Student: The target is an AraC-type DNA-binding protein from Methylobacterium.

Target sequence: MALDQLAVELRQGAPGGALMAYHLAQIMLLQVLRLWLASERPAGWLGALADPRLTRALGALHAEPARRWSLAELAGRAGMSRTTFADRFRAVVGQPPLAYLAGWRMQLAADRLRRSNEGVADIAYAVGYESETAFRTAFRRRMRCTPMQYRRRMAALLLHRTLR

Starting minibinder: DDDDLEFLAKEFNPDSFLFYLLRLVEAAKKYADAVANGSSEEEVEKLKEEALDIAEILQEFEEVFEELKQ

Predicted starting complex, target first:
Amino acid sequence: MALDQLAVELRQGAPGGALMAYHLAQIMLLQVLRLWLASERPAGWLGALADPRLTRALGALHAEPARRWSLAELAGRAGMSRTTFADRFRAVVGQPPLAYLAGWRMQLAADRLRRSNEGVADIAYAVGYESETAFRTAFRRRMRCTPMQYRRRMAALLLHRTLR
Amino acid sequence: DDDDLEFLAKEFNPDSFLFYLLRLVEAAKKYADAVANGSSEEEVEKLKEEALDIAEILQEFEEVFEELKQ
């Protein structure tokens, strides 16, 4: 419900719509957090939300996934030394910061493969890889298939609109 | 089949939904800030489209979640 209204506000662009979209997004986040806090679901990154320093670094990383982030730069956004940031991020989030970025980039690439006919090279550069070869290697290692195999399978599954 | 359902559940999962939701909050904030600061029409339109793209990805998650319930 809130997500559909948020999309309407963005499509219309009416006065006040930008502020409405922002507040609806915040409400959705709070609703998800309430659900997670009420559940017994493990959520390592929920601990990161309780730490404003880690939240600032995560927010920056999510906002600009293609940026050439270094550990030092992310630590600076968190207001921590490089070593302190790396140790705390790993302890709370459960993986190193740059490994987290790599996974996030693969998620974004998968989404582009599903939603567009963009070539693999264009997707690789859009998510922050400097070479298509490096992207293909990382994608195959994480997703256990090539980008084109992934695209074809997801297209077939979503085109049927059935999961039988 | 079970392999297809497992594949979809792995790719469309609650943790990934939350990651995109966090990104949507940031994108919507940038859009709202650009409007409030009187940024150029080109910049405002770009930021709006970025937020809308993320919202549409989240709508895909909801559609897949509904299919997986069946």

Tutor: Every structure and binding outcome here is predicted by computation, not measured.

Student: What happens in the first round, with Leu18Phe, Arg23Val and Ala28Trp in the binder's second helix?

Tutor: The modelled interaction gets much weaker. In the starting design, our template, Leu18 lies against the target's Val32, Trp36 and Trp45, and Ala28 against its Tyr22. Arg23 hydrogen-bonds to the backbone of target His62 and leans on Trp104 and Leu108. The mutant cannot be placed reliably, so added bulk and the lost hydrogen bond are only possible causes.

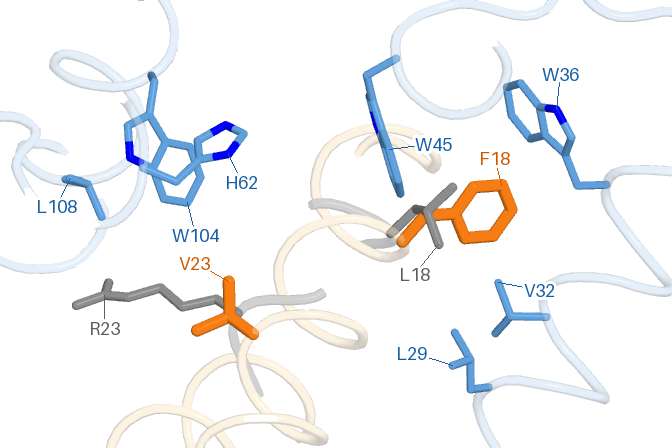
Leu18Phe and Arg23Val near target Val32, Trp36, Trp45, His62 and Trp104, with old side chains gray, new ones orange and target residues blue. Only one of the repeated predictions is pictured each time, with dashes for its possible hydrogen bonds; the text goes by what most predictions agree on, which may be fewer bonds.

Student: And Phe7Tyr with Ala32Gly?

Tutor: This pair weakens the modelled interaction. In the first helix, Tyr7 keeps phenylalanine's target partners: Tyr150, Arg153, Met154 and Leu157. In the second, Gly32 only grazes target Ala18, where alanine sat snugly. Glycine also destabilizes helices, making it a plausible cause, though the mutations aren't separated.

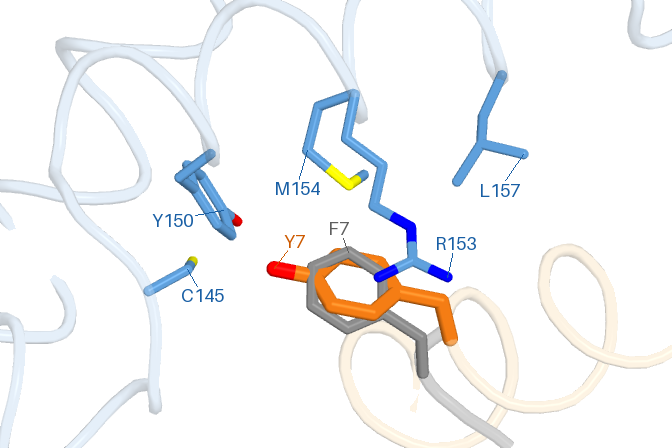
Phe7Tyr with target Tyr150, Arg153, Met154 and Leu157.

Student: What about Leu18Trp and Leu68Val?

Tutor: The modelled interaction comes out weaker. Position 68 has no lasting target contact either way. Trp18 keeps the target's Val32 and Trp45 but trades Trp36 for Leu46, while binder Leu22 loses target Leu29. The large ring may be unsettling its neighbours.

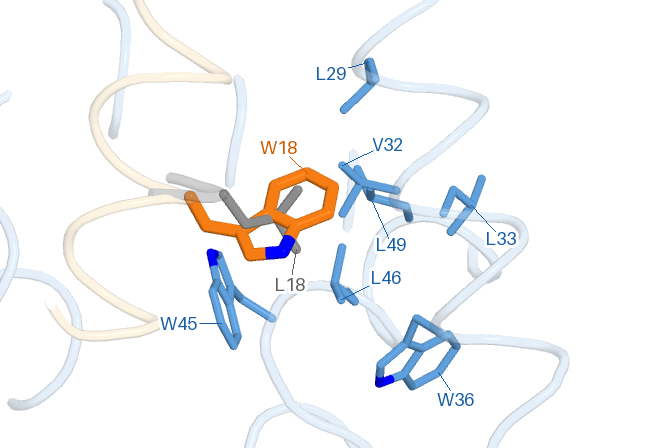
Leu18Trp among target Val32, Trp36, Trp45 and Leu46.

Student: How do Asp1Ser, Asp15Asn and Glu60Gln fare?

Tutor: They leave the modelled interaction about the same, so the template stays. Position 1 makes no stable contact, and 15 only brushes target Trp36 and Trp45. In the third helix, Glu60 forms salt bridges with target Arg114 and Arg115. Glutamine still hydrogen-bonds to the former and rests against the latter, which may make the charge dispensable.

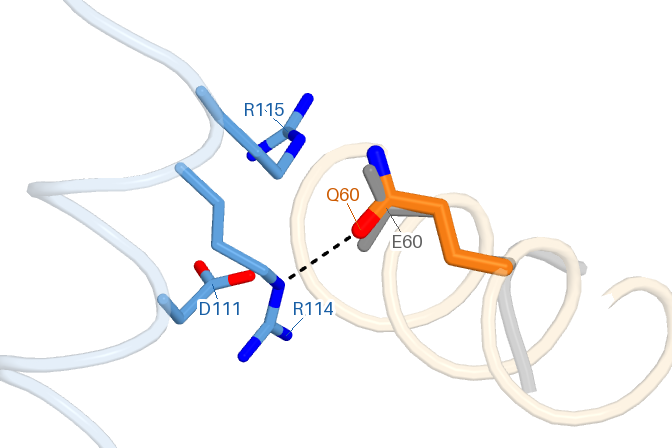
Glu60Gln beside target Arg114 and Arg115.

Student: What do Phe7Val, Asp53Glu and Glu62Arg do?

Tutor: There is no real change in the modelled interaction. Of phenylalanine's target partners, the smaller Val7 keeps only Arg153. Meanwhile, Arg62 turns an unfavorable pairing of like charges with target Asp4 into a salt bridge, and position 53 still just skims target Arg115. A loss and a gain may cancel, and we keep the template.

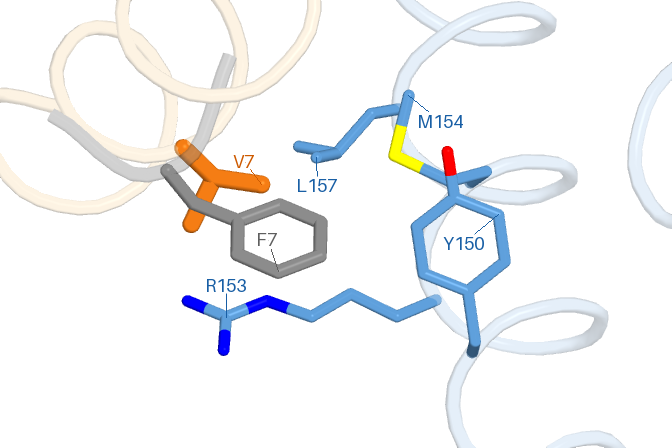
Phe7Val with target Tyr150, Arg153, Met154 and Leu157.

Student: And Lys10Arg, Phe12Tyr and Leu22Ile?

Tutor: The modelled interaction gets stronger, and this becomes the template. Ile22 keeps the target's Trp45 and exchanges Leu29 for Trp104, while binder Arg23 gains a salt bridge to target Asp111. Those changes could help. Less obviously useful, loop residue Tyr12 keeps target Met154 but loses Arg114, and Arg10 approaches the like-charged target Arg153, where lysine had no regular partner. No single mutation can take the credit.

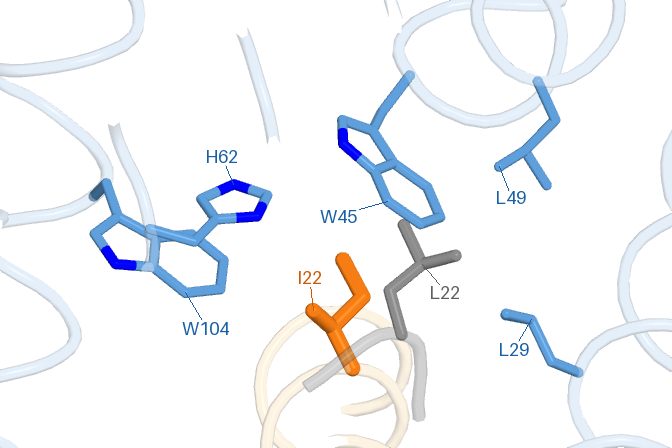
Leu22Ile among target Leu29, Trp45 and Trp104.

Student: What follows from Phe19Leu, Val25Ala and Glu56Lys?

Tutor: A weaker modelled interaction. Phe19 lies across the target's Trp104, Gln107 and Leu108, whereas leucine keeps Trp104 and shifts toward Trp45 and His62. Val25 fits against target Ala25, Gln26 and Leu29, which alanine hardly reaches. Lys56 gives up the salt bridge to target Arg11. Looser packing or the reversed charge could each be responsible.

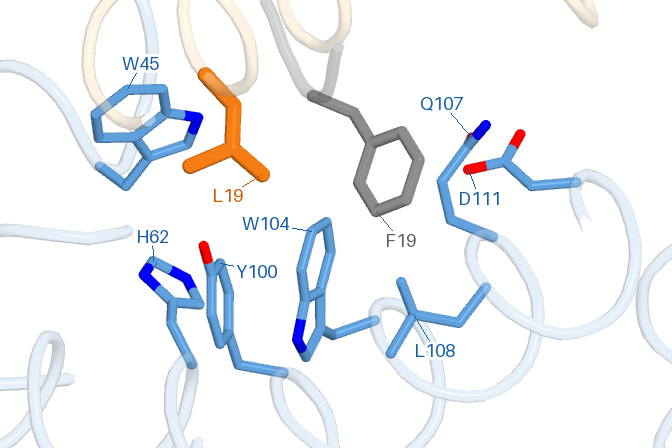
Phe19Leu with target Trp45, His62, Trp104, Gln107 and Leu108.

Student: What about Phe17Tyr alone?

Tutor: It strengthens the modelled interaction and joins the template. This second-helix ring only brushes target Val32, and as tyrosine it also brushes Met28. Elsewhere, binder Glu62 no longer sits close to the like-charged target Asp4. The gain belongs to this mutation, but such faint contacts don't really explain it.

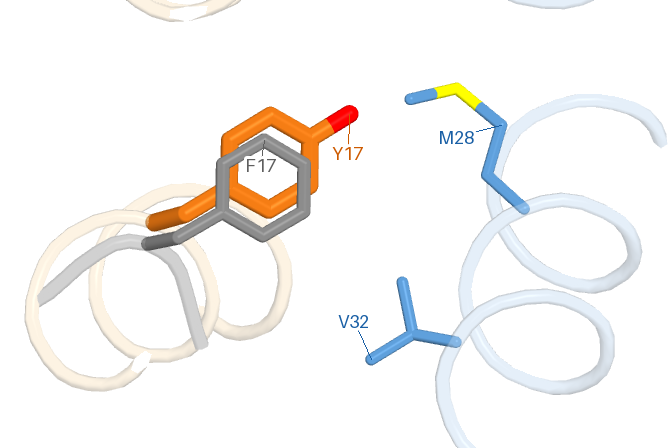
Phe17Tyr beside target Met28 and Val32.

Student: And Leu58Ala, in the third helix?

Tutor: The modelled interaction weakens. Both residues touch target Leu3, but alanine offers much less hydrophobic surface, which probably matters here. Contacts also shift farther away, with binder Tyr12 losing a hydrogen bond to target Arg114.

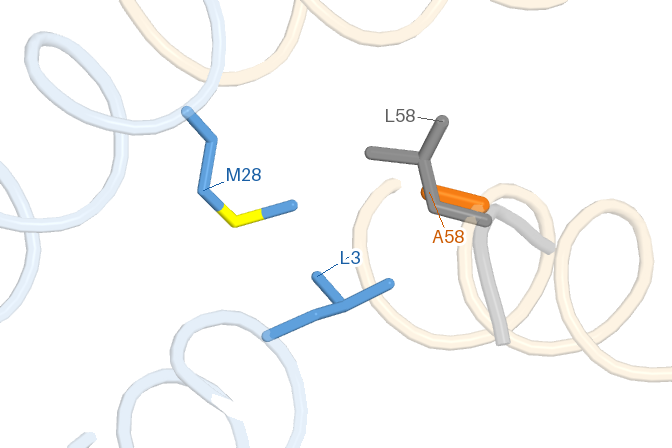
Leu58Ala near target Leu3 and Met28.

Student: How about Asp15Phe with Lys29Gln?

Tutor: Together they make the modelled interaction far weaker. In this template, Asp15 has a salt bridge to target Arg41, whereas phenylalanine settles against target Trp45 and Tyr100. Binder Phe19 then loses target Gln107 and Leu108, so the new ring may displace it. Gln29 retains lysine's contact with target Tyr22, but can't be cleared of a role.

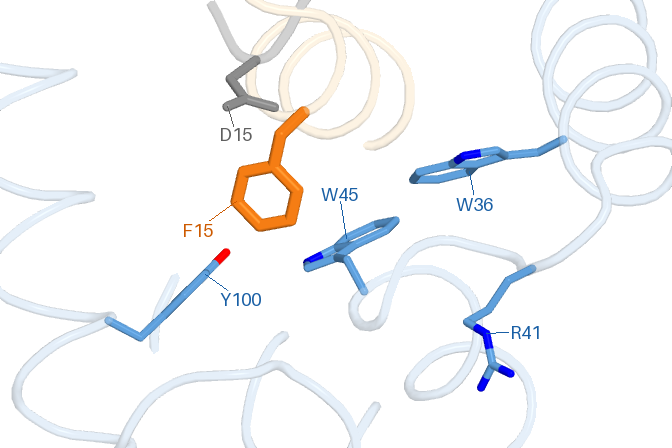
Asp15Phe with target Arg41, Trp45 and Tyr100.

Student: What happens with Arg10Lys, Tyr20Asp and Glu62Phe?

Tutor: The modelled interaction is much weaker. Tyr20, in the second helix, rests against target Asp111 and hydrogen-bonds to it. Aspartate instead puts a negative charge beside that acid, a likely penalty despite a new salt bridge to target Arg114. Phe62 also loses target Leu3, and Lys10 leaves the vicinity of target Arg144, so the cause isn't isolated.

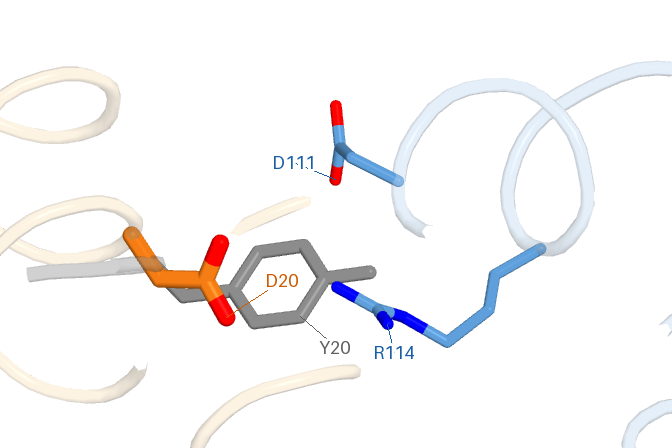
Tyr20Asp beside target Asp111 and Arg114.

Student: And Asp15Glu with Leu21Ala?

Tutor: Here the modelled interaction grows stronger, and both enter the template. Glu15 gives up the salt bridge to target Arg41 and lies against Trp36. Leu21 pressed on the target's Met28, Leu29 and Val32, while alanine only skims Met28 and Leu29. However, binder Leu24 now reaches target Met28, so a smaller side chain may let the helix settle differently. Either mutation could be the helpful one, and the Arg41 bridge appears dispensable.

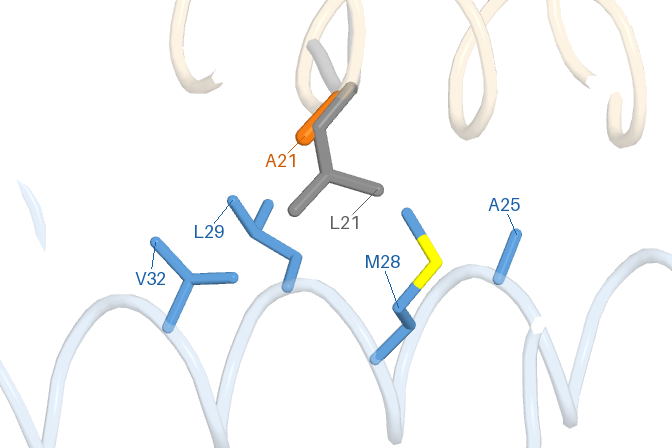
Leu21Ala among target Ala25, Met28, Leu29 and Val32.

Student: What comes of Leu8Met, Glu11Val and Asp53Glu?

Tutor: The modelled interaction weakens sharply. In the first helix, Met8 keeps target Leu157 and adds Met154. Val11 touches target Tyr150 and Met154, but cannot make glutamate's hydrogen bond to Tyr150. Position 53 keeps its salt bridge to target Arg115. Binder Tyr20 and Arg23 also lose their polar links to target Asp111. Those lost bonds may outweigh the extra hydrophobic contact.

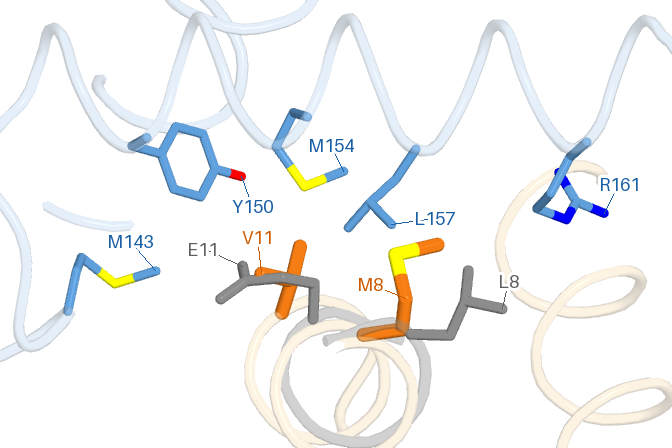
Glu11Val and Leu8Met near target Tyr150, Met154 and Leu157.

Student: And Tyr17Trp with Tyr20Asp?

Tutor: That gives a far weaker modelled interaction. Trp17 keeps the contact tyrosine now makes with target Val32 and adds Met1. Asp20 again exchanges the hydrogen bond and packing at target Asp111 for a salt bridge to Arg114. Both rounds containing Tyr20Asp fall steeply, which points to it, although it never appears alone.

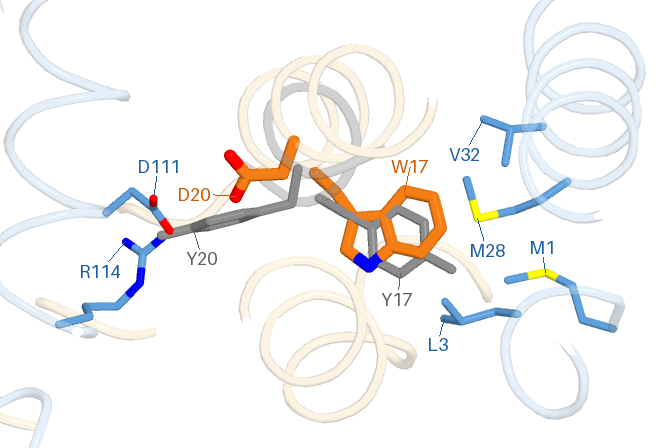
Tyr17Trp and Tyr20Asp with target Met1, Val32, Asp111 and Arg114.

Student: What does Asp53Glu do by itself?

Tutor: The modelled interaction is essentially unchanged, and the template keeps aspartate. Either acid forms a salt bridge from the third helix to target Arg115, so length seems to matter little. This suggests the earlier drop alongside Leu8Met and Glu11Val came mainly from one or both of those.

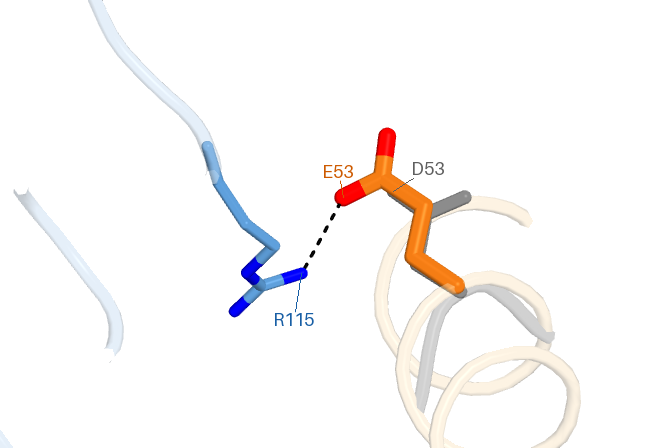
Asp53Glu beside target Arg115.

Student: And Lys48Ile?

Tutor: It makes the modelled interaction weaker. Both side chains lie against target Leu10, and binder Leu24 loses target Ala25. Lysine's flexible chain may suit this third-helix position better than branched isoleucine, but the contacts leave the reason unclear.

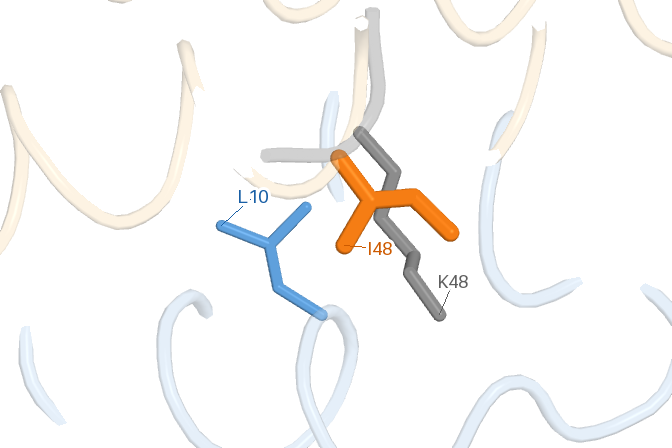
Lys48Ile beside target Leu10.

Student: Which design is best overall?

Tutor: The template carrying Lys10Arg, Phe12Tyr, Asp15Glu, Phe17Tyr, Leu21Ala and Leu22Ile. Its modelled interaction is far stronger than the starting design's, and its interface is predicted with confidence.

Final sequence: DDDDLEFLAREYNPESYLFYAIRLVEAAKKYADAVANGSSEEEVEKLKEEALDIAEILQEFEEVFEELKQ

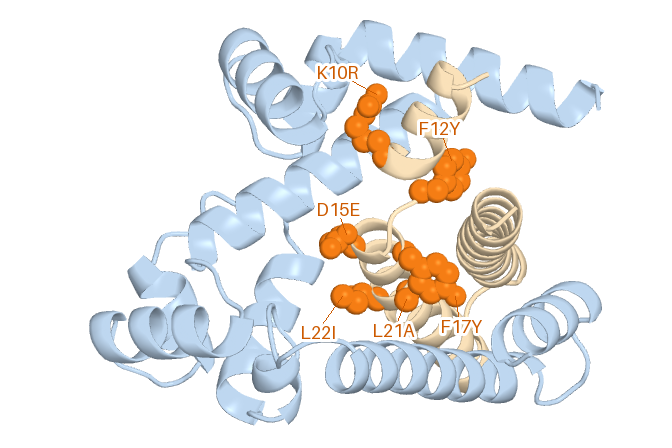
The final complex, with the target pale blue, the binder pale orange and side chains that differ from the start as orange spheres.

Student: So what does this target want from a binder?

Tutor: The predictions favor a second helix that fits closely along its hydrophobic surface: Leu18 against target Trp36, Phe19 and Ile22 against Trp104, Val25 against Leu29, and alanines at 28 and 32 against Tyr22 and Ala18. Tyrosine is preferred to phenylalanine at 17, and alanine is enough at 21, at least alongside Glu15.

They also favor well-matched polar partners. Binder Tyr20 and Arg23 engage target Asp111, and Glu11 hydrogen-bonds to target Tyr150. Third-helix acids face the target's Arg11, Arg114 and Arg115, with either acid serving at 53 and glutamine apparently tolerated at 60. That helix also does best with Leu58 against target Leu3 and Lys48 against target Leu10.

The clearest things to avoid are alanine at 58 and isoleucine at 48. Evidence from combined mutations also argues against aspartate at 20, bulky rings at 15 or 18, valine at 11, glycine at 32 and lysine at 56.